A threonine near the end of a helix marks the site where this nanobody meets its target, the bacterial reactive intermediate deaminase TdcF. Leucine and valine share its helix, while nearby strands and loops add charged residues. All structures and binding effects described here are computed predictions rather than laboratory measurements.

Target sequence: MKREVVRVEPISTWLERWKAPASVVTCAGNMVFVSGLPPFDPATGEIAAGASIERQSELVMEQLKLCLVTAGASLDSVMKCNVFCTSAKHFATFNAVYARYFPKDPPTRIFVCIPEWTGPFDVEIDCIAMV

Starting nanobody: QVQLQESGGGLVQPGGSLRLSCAASGLIDSILSMSWYRQAPGKERELVATTAWNIDATQYADSVKGRFTISRDNAKNTVSLQMNSLKPEDTAVYYCNLRARVSGQAQAYWGQGTQVTVSS

Backbone model:
Amino acid sequence: MKREVVRVEPISTWLERWKAPASVVTCAGNMVFVSGLPPFDPATGEIAAGASIERQSELVMEQLKLCLVTAGASLDSVMKCNVFCTSAKHFATFNAVYARYFPKDPPTRIFVCIPEWTGPFDVEIDCIAMV
Amino acid sequence: QVQLQESGGGLVQPGGSLRLSCAASGLIDSILSMSWYRQAPGKERELVATTAWNIDATQYADSVKGRFTISRDNAKNTVSLQMNSLKPEDTAVYYCNLRARVSGQAQAYWGQGTQVTVSS
Repeated sequence: MKREVVRVEPISTWLERWKAPASVVTCAGNMVFVSGLPPFDPATGEIAAGASIERQSELVMEQLKLCLVTAGASLDSVMKCNVFCTSAKHFATFNAVYARYFPKDPPTRIFVCIPEWTGPFDVEIDCIAMV
Repeated sequence: QVQLQESGGGLVQPGGSLRLSCAASGLIDSILSMSWYRQAPGKERELVATTAWNIDATQYADSVKGRFTISRDNAKNTVSLQMNSLKPEDTAVYYCNLRARVSGQAQAYWGQGTQVTVSS
């Protein structure tokens, strides 16, 4: 079983500018792994620092969907999501956005609040999918 | 060798329509996805639309949702982009992108680009 790297533009280019030592997507066999990514502003390629929680949530979910589709998968392929945020007060707002992408039979999930965070953003999500 | 043949660009008035087409040929093990990107002068290349190849999954840029439709013909290894209600800001070179396994490796291939110009 060979591990393959799948670039997803423009996200892969933006991540390289940051010199982050991570691939956006990897695949092996029928498994697809999508990196946790900051909410990039698609107009600028910069982290959407200061955007509302709703907007940051929309950006990370749209990025997740693009990564999956580029790898030949879909949101329906997702088995597990890991969600990280800066405060429990964001839970309801994030869930309202998230439910738009998983309206039926959602994947397994963990939602965790982190007391300290290195980036200027409030929400991050990764996933594992099977095709 | 893998080749992408793009067609369908041109000059159109605001509110008009165009249909872009891109056919992939050569020895391809499997296609993962096909996509359309665009680049206007002085701007970075941006995603327009993408489709997974073997399942019904698509993604559109916000700026084109409701106006553009990506579709595929798996038998001909062809992706199309129907562009309706065109605006001057849609003016760009449009590039086909293929994500495929070739000789056991996932690789990306880009078309040469086709100009779309929307002007009054």

Numbering is sequential along each chain, without an antibody scheme. The threonine is target Thr70, met by Ser33 of the binder's CDR1. CDR2 lies along the target from Glu62 to Ser74, and CDR3 reaches target Glu4 and Arg7. Each round makes replacements in the running best, initially the starting nanobody.

Round 1 tries R101I in CDR3, where Arg101 rests against target Glu4 and forms a salt bridge with it. Introduced into this binder, R101I is predicted to be roughly neutral for binding, and it is not kept. Ile101 makes no lasting contact, but the backbone of binder Ala106 gains a hydrogen bond to Glu4, which may offset the lost bridge.

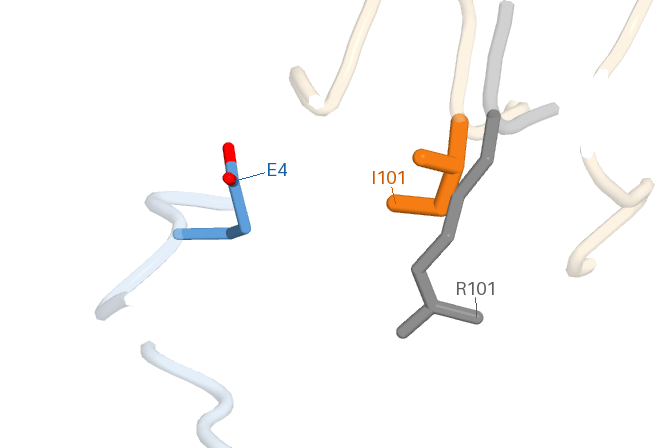
R101I beside target Glu4, with the old side chain gray, the new one orange and the target blue. These views use one predicted model apiece and draw its polar contacts as dashes; the discussion ignores those that don't recur across predictions.

Round 2 tries S33H+A106L. Ser33 sits against target Thr70 and hydrogen-bonds to its backbone, while Ala106 in CDR3 touches target Glu4. Of the two, the running best and this variant, the better predicted binder is the running best, by far. The variant cannot be placed reliably on the target, and neither replacement can be blamed alone.

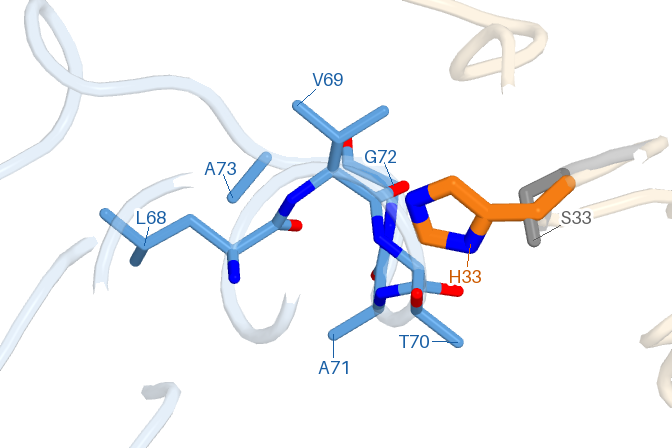
S33H, overlaid on the earlier pose, with target residues Leu68 to Ala73.

Round 3 tries S33K alone, exchanging the small hydroxyl side chain at target Thr70 for a long, charged one. Against the running best, S33K is predicted to leave a far poorer binder. No dependable pose emerges. Lysine probably lacks room here and cannot reproduce serine's short reach to the backbone.

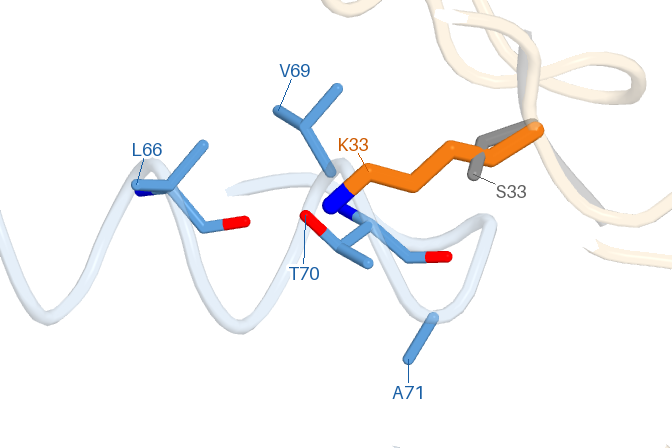
S33K, overlaid on the earlier pose, with target Leu66, Val69, Thr70 and Ala71.

Round 4 tries L32K+Q59M. Leu32 in CDR1 only grazes the target from Val69 to Gly72. Gln59 in CDR2 hydrogen-bonds to the side chain and backbone of target Glu62 and leans on Lys65 and Leu66. Scoring the pair suggests better binding, and it becomes the running best. Lys32 lies against target Val6 and Ala71, and Met59 against target Glu62, Lys65 and Leu66, while binder Arg101 loses its packing on Glu4. Both flexible side chains may fit their surfaces better, but their contributions cannot be separated.

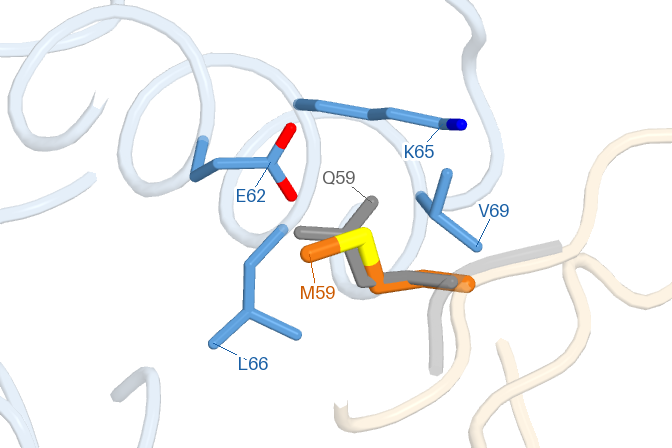
Q59M with target Glu62, Lys65, Leu66 and Val69.

Round 5 tries M59L+A106H. Met59 covers target Glu62, Lys65 and Leu66, and Ala106 touches target Glu4. The predicted effect on binding is strongly unfavorable. Leu59 no longer reaches Glu62, while His106 contacts target Val6 as well as Glu4. The shorter, branched leucine or the bulky histidine ring could be responsible.

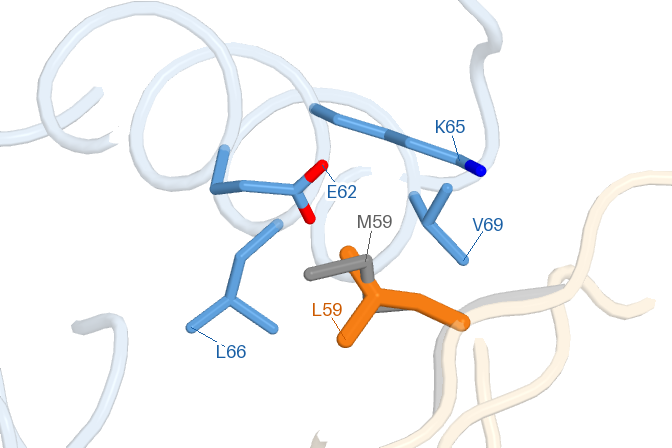
M59L with target Glu62, Lys65, Leu66 and Val69.

Round 6 tries I55K in CDR2, where Ile55 rests on the target loop at Ala73 and Ser74. Introduced into this binder, I55K is a predicted improvement for binding and is carried forward. Lys55 keeps Ala73 and trades Ser74 for target Val131, and the binder's own Lys65 gains a salt bridge to target Glu62. Val131 ends the chain shown, so a long, positive side chain may suit the neighborhood of its terminal carboxylate.

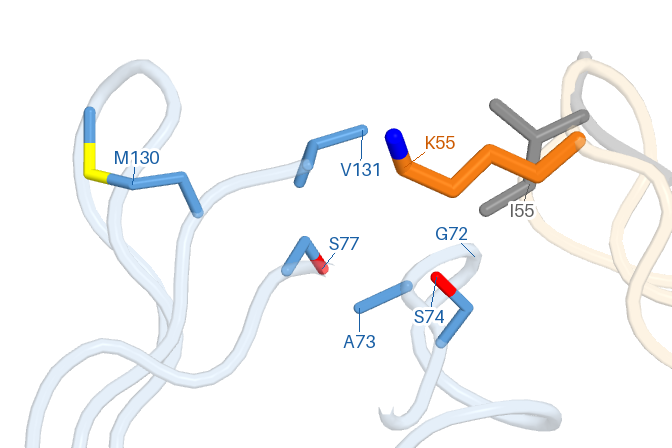
I55K with target Ala73, Ser74, Met130 and Val131.

Round 7 tries K55R, changing the lysine that touches target Ala73 and Val131. Between the running best and this variant, neither is predicted to bind clearly better, so lysine stays. Arg55 contacts target Ala73 and Ser74, hydrogen-bonds to Ser74 and the Val131 backbone, and forms a salt bridge with Asp76. These polar bonds may only repay the cost of displacing water and fixing the side chain in place.

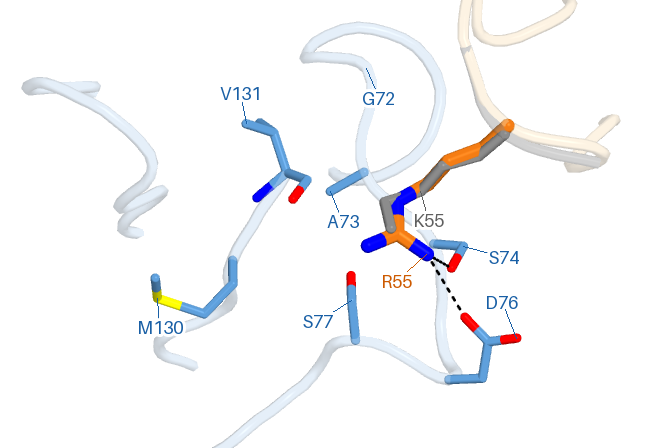
K55R with target Ala73, Ser74, Asp76 and Val131.

Round 8 tries T50P+T58I in CDR2. Thr50 presses on target Val69, while Thr58 merely brushes target Lys65 and Val69. Against the running best, the pair is predicted to bind far more weakly. Pro50 shifts to target Leu66, and Ile58 stays peripheral. Binder Ala52 and Arg99 gain some packing, but target Glu62 loses binder Met59 and Lys65, and a salt bridge that Lys32 has by now formed with target Glu4 breaks. Proline, lacking a backbone NH, may distort the base of CDR2, though it is not tested alone.

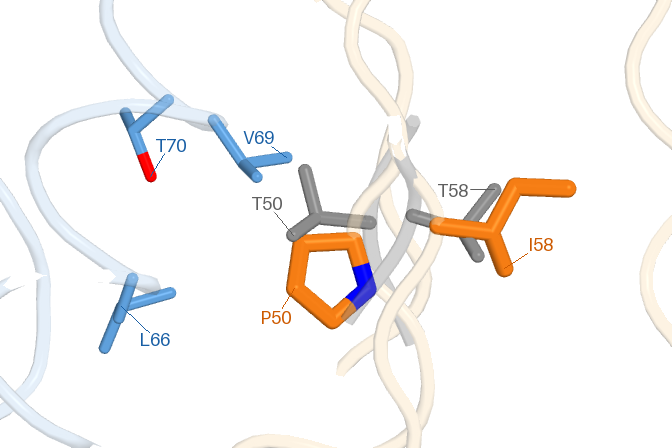
T50P+T58I with target Leu66, Val69 and Thr70.

Round 9 tries S33R+R99S. Ser33 holds target Thr70, and Arg99 in CDR3 holds target Arg7, each through packing and a hydrogen bond to the backbone. Scoring the pair suggests much poorer binding. Its placement is uncertain, so no new contacts can be read. By analogy with S33K, arginine at position 33 could be enough to explain the loss.

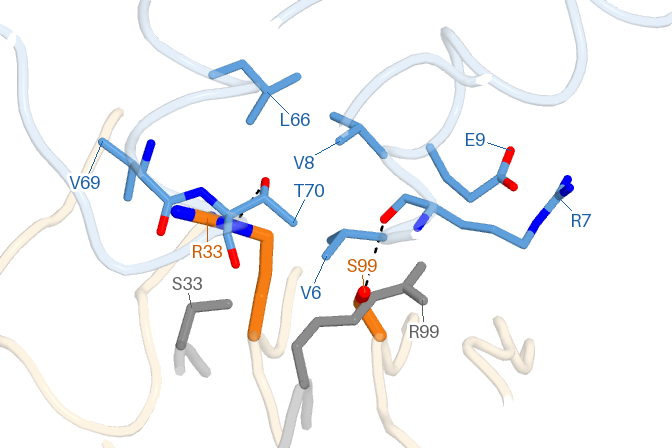
S33R+R99S with target Val6, Arg7, Glu9 and Thr70.

Round 10 tries S33T, which keeps the hydroxyl that bonds to target Thr70 and adds a methyl group. The computed effect on binding is strongly unfavorable, and the model finds no trustworthy pose. The space here seems too tight for a branch so near the backbone, however conservative the replacement looks.

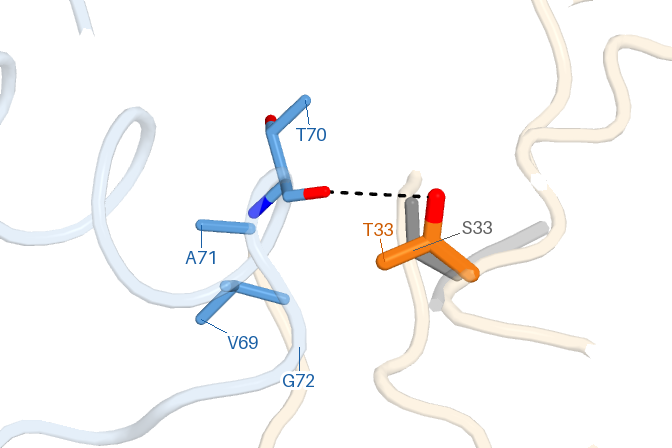
S33T with target Val69, Thr70, Ala71 and Gly72.

Round 11 tries A52V in CDR2, where Ala52 lies against target Gly72. Introduced into this binder, A52V is a large predicted setback for binding. The variant has no settled position on the target. Glycine lets a partner approach its backbone closely, so valine's extra bulk probably pushes the surfaces apart.

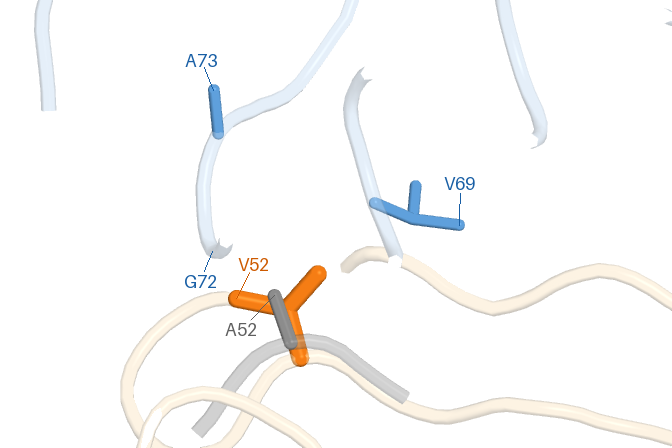
A52V with target Val69, Gly72 and Ala73.

Round 12 tries A106K, putting a positive charge where alanine touches target Glu4. Of the two designs, the running best is expected to bind much better. Lys106 lies against target Glu4 and Val6 without forming a salt bridge, and binder Lys32 loses its bridge to Glu4. Since leucine and histidine here also appear in much poorer variants, crowding is a plausible common cause.

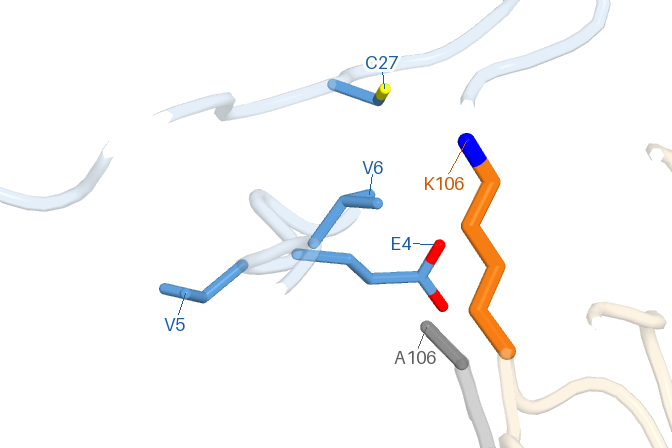
A106K with target Glu4, Val5, Val6 and Cys27.

Round 13 tries R99N, removing the arginine that lies along target Arg7 and bonds to its backbone. Against the running best, R99N is predicted to give a better binder, and it is kept. Asn99 touches target Thr70 instead, and framework Trp110 settles against target Glu9, although binder Lys65 loses its bridge to Glu62. The shorter, neutral residue may relieve repulsion between the arginines and allow a closer fit.

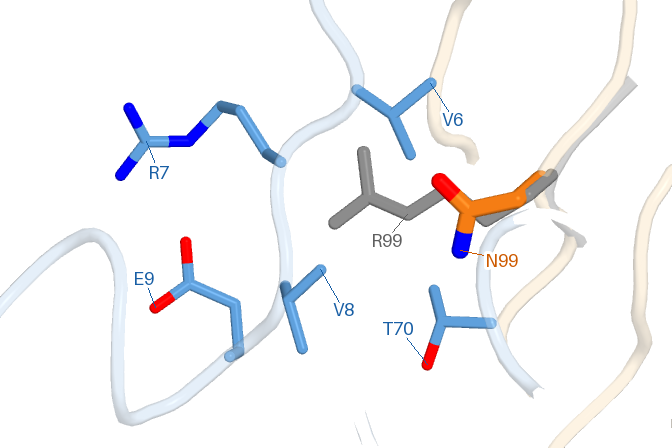
R99N with target Val6, Arg7, Glu9 and Thr70.

Round 14 tries T51P+G104H. Thr51 in CDR2 skims target Val69, and Gly104 in CDR3 hardly reaches target Glu4. Scoring the pair suggests poorer binding. Both new residues remain marginal, yet binder Ala52 and Lys55 lose their target contacts, while framework Glu44 picks up target Trp14 and Thr44. Either replacement restricts the backbone and could tilt the binder.

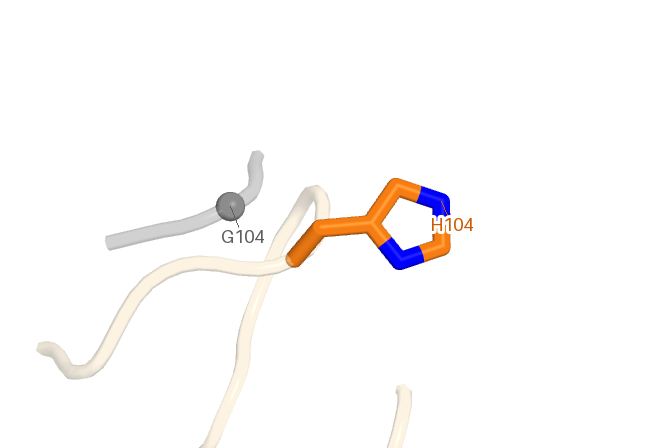
G104H, with no target residue near enough to draw.

Round 15 tries T58G+G104Q, at residues that lightly brush target Lys65 and Glu4, respectively. The predicted effect on binding is about neutral, and the running best stands. Gly58 and Gln104 stay at the fringe, which probably explains the tolerance, although binder Met59 slips off target Glu62.

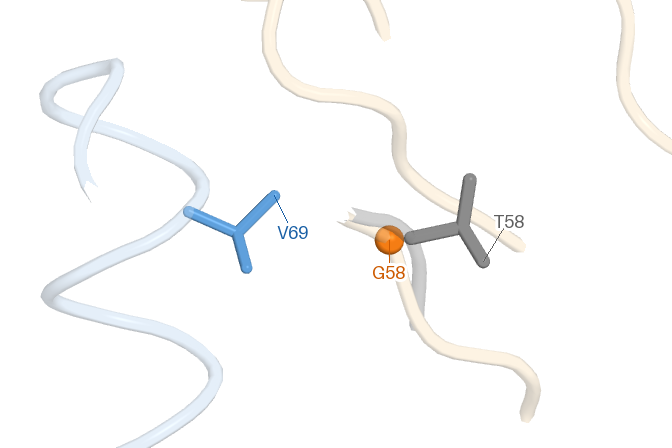
T58G with target Val69.

Round 16 tries S33N+K55P. Ser33 bonds to the backbone of target Thr70, and Lys55 spans target Ala73 and Val131. Introduced into this binder, the pair is a predicted setback for binding. Asn33 still touches Thr70 but bonds to the backbone of target Val69, and Pro55 covers target Gly72 and Ala73 without reaching Val131. Binder Lys32 loses target Val6, and binder Asn99 loses Thr70. The shifted hydrogen bond or the missing lysine could account for the decline.

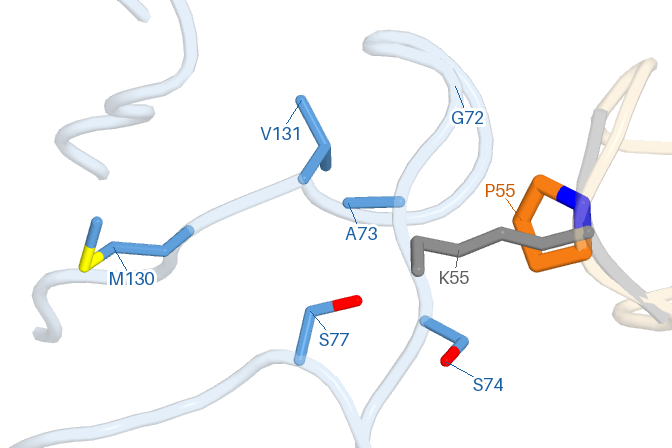
K55P with target Gly72, Ala73, Ser74 and Val131.

The best design overall carries L32K+I55K+Q59M+R99N and is predicted to bind far better than the start, with a confidently modelled interface.

Final nanobody: QVQLQESGGGLVQPGGSLRLSCAASGLIDSIKSMSWYRQAPGKERELVATTAWNKDATMYADSVKGRFTISRDNAKNTVSLQMNSLKPEDTAVYYCNLNARVSGQAQAYWGQGTQVTVSS

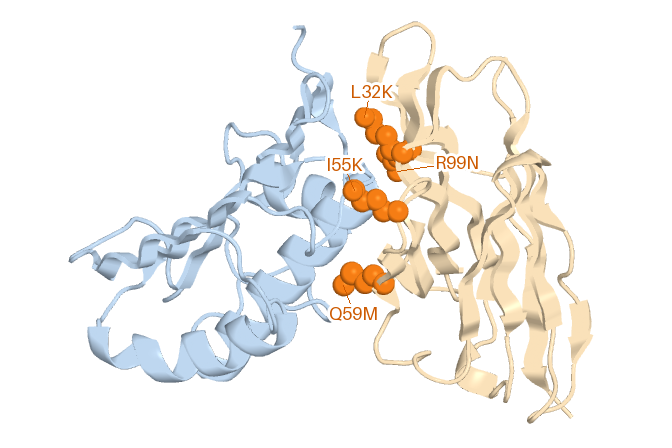
The final complex, with the target pale blue, the binder pale orange and the side chains that differ from the start as orange spheres.

The predictions favor small binder residues at the center of this site: Ser33 bonding to the backbone of target Thr70, a neutral Asn99 beside that threonine, and Ala52 against target Gly72. Along the target helix, binder Leu47, Thr50 and Met59 pack over Leu66 and Val69, while framework aromatics Tyr37 and Trp110 meet target Glu9.

At the edges, the predictions favor long, positive side chains: lysine or arginine at position 55 near target Val131, and Lys32 near target Glu4 and Val6, with a small Ala106 alongside. Lys32 and Met59 share their credit, and Arg101 appears dispensable despite its salt bridge. The models argue against enlarging positions 33, 52 or 106, even to offer a complementary charge. They also disfavor prolines in CDR2, though less certainly, because each comes paired with another replacement.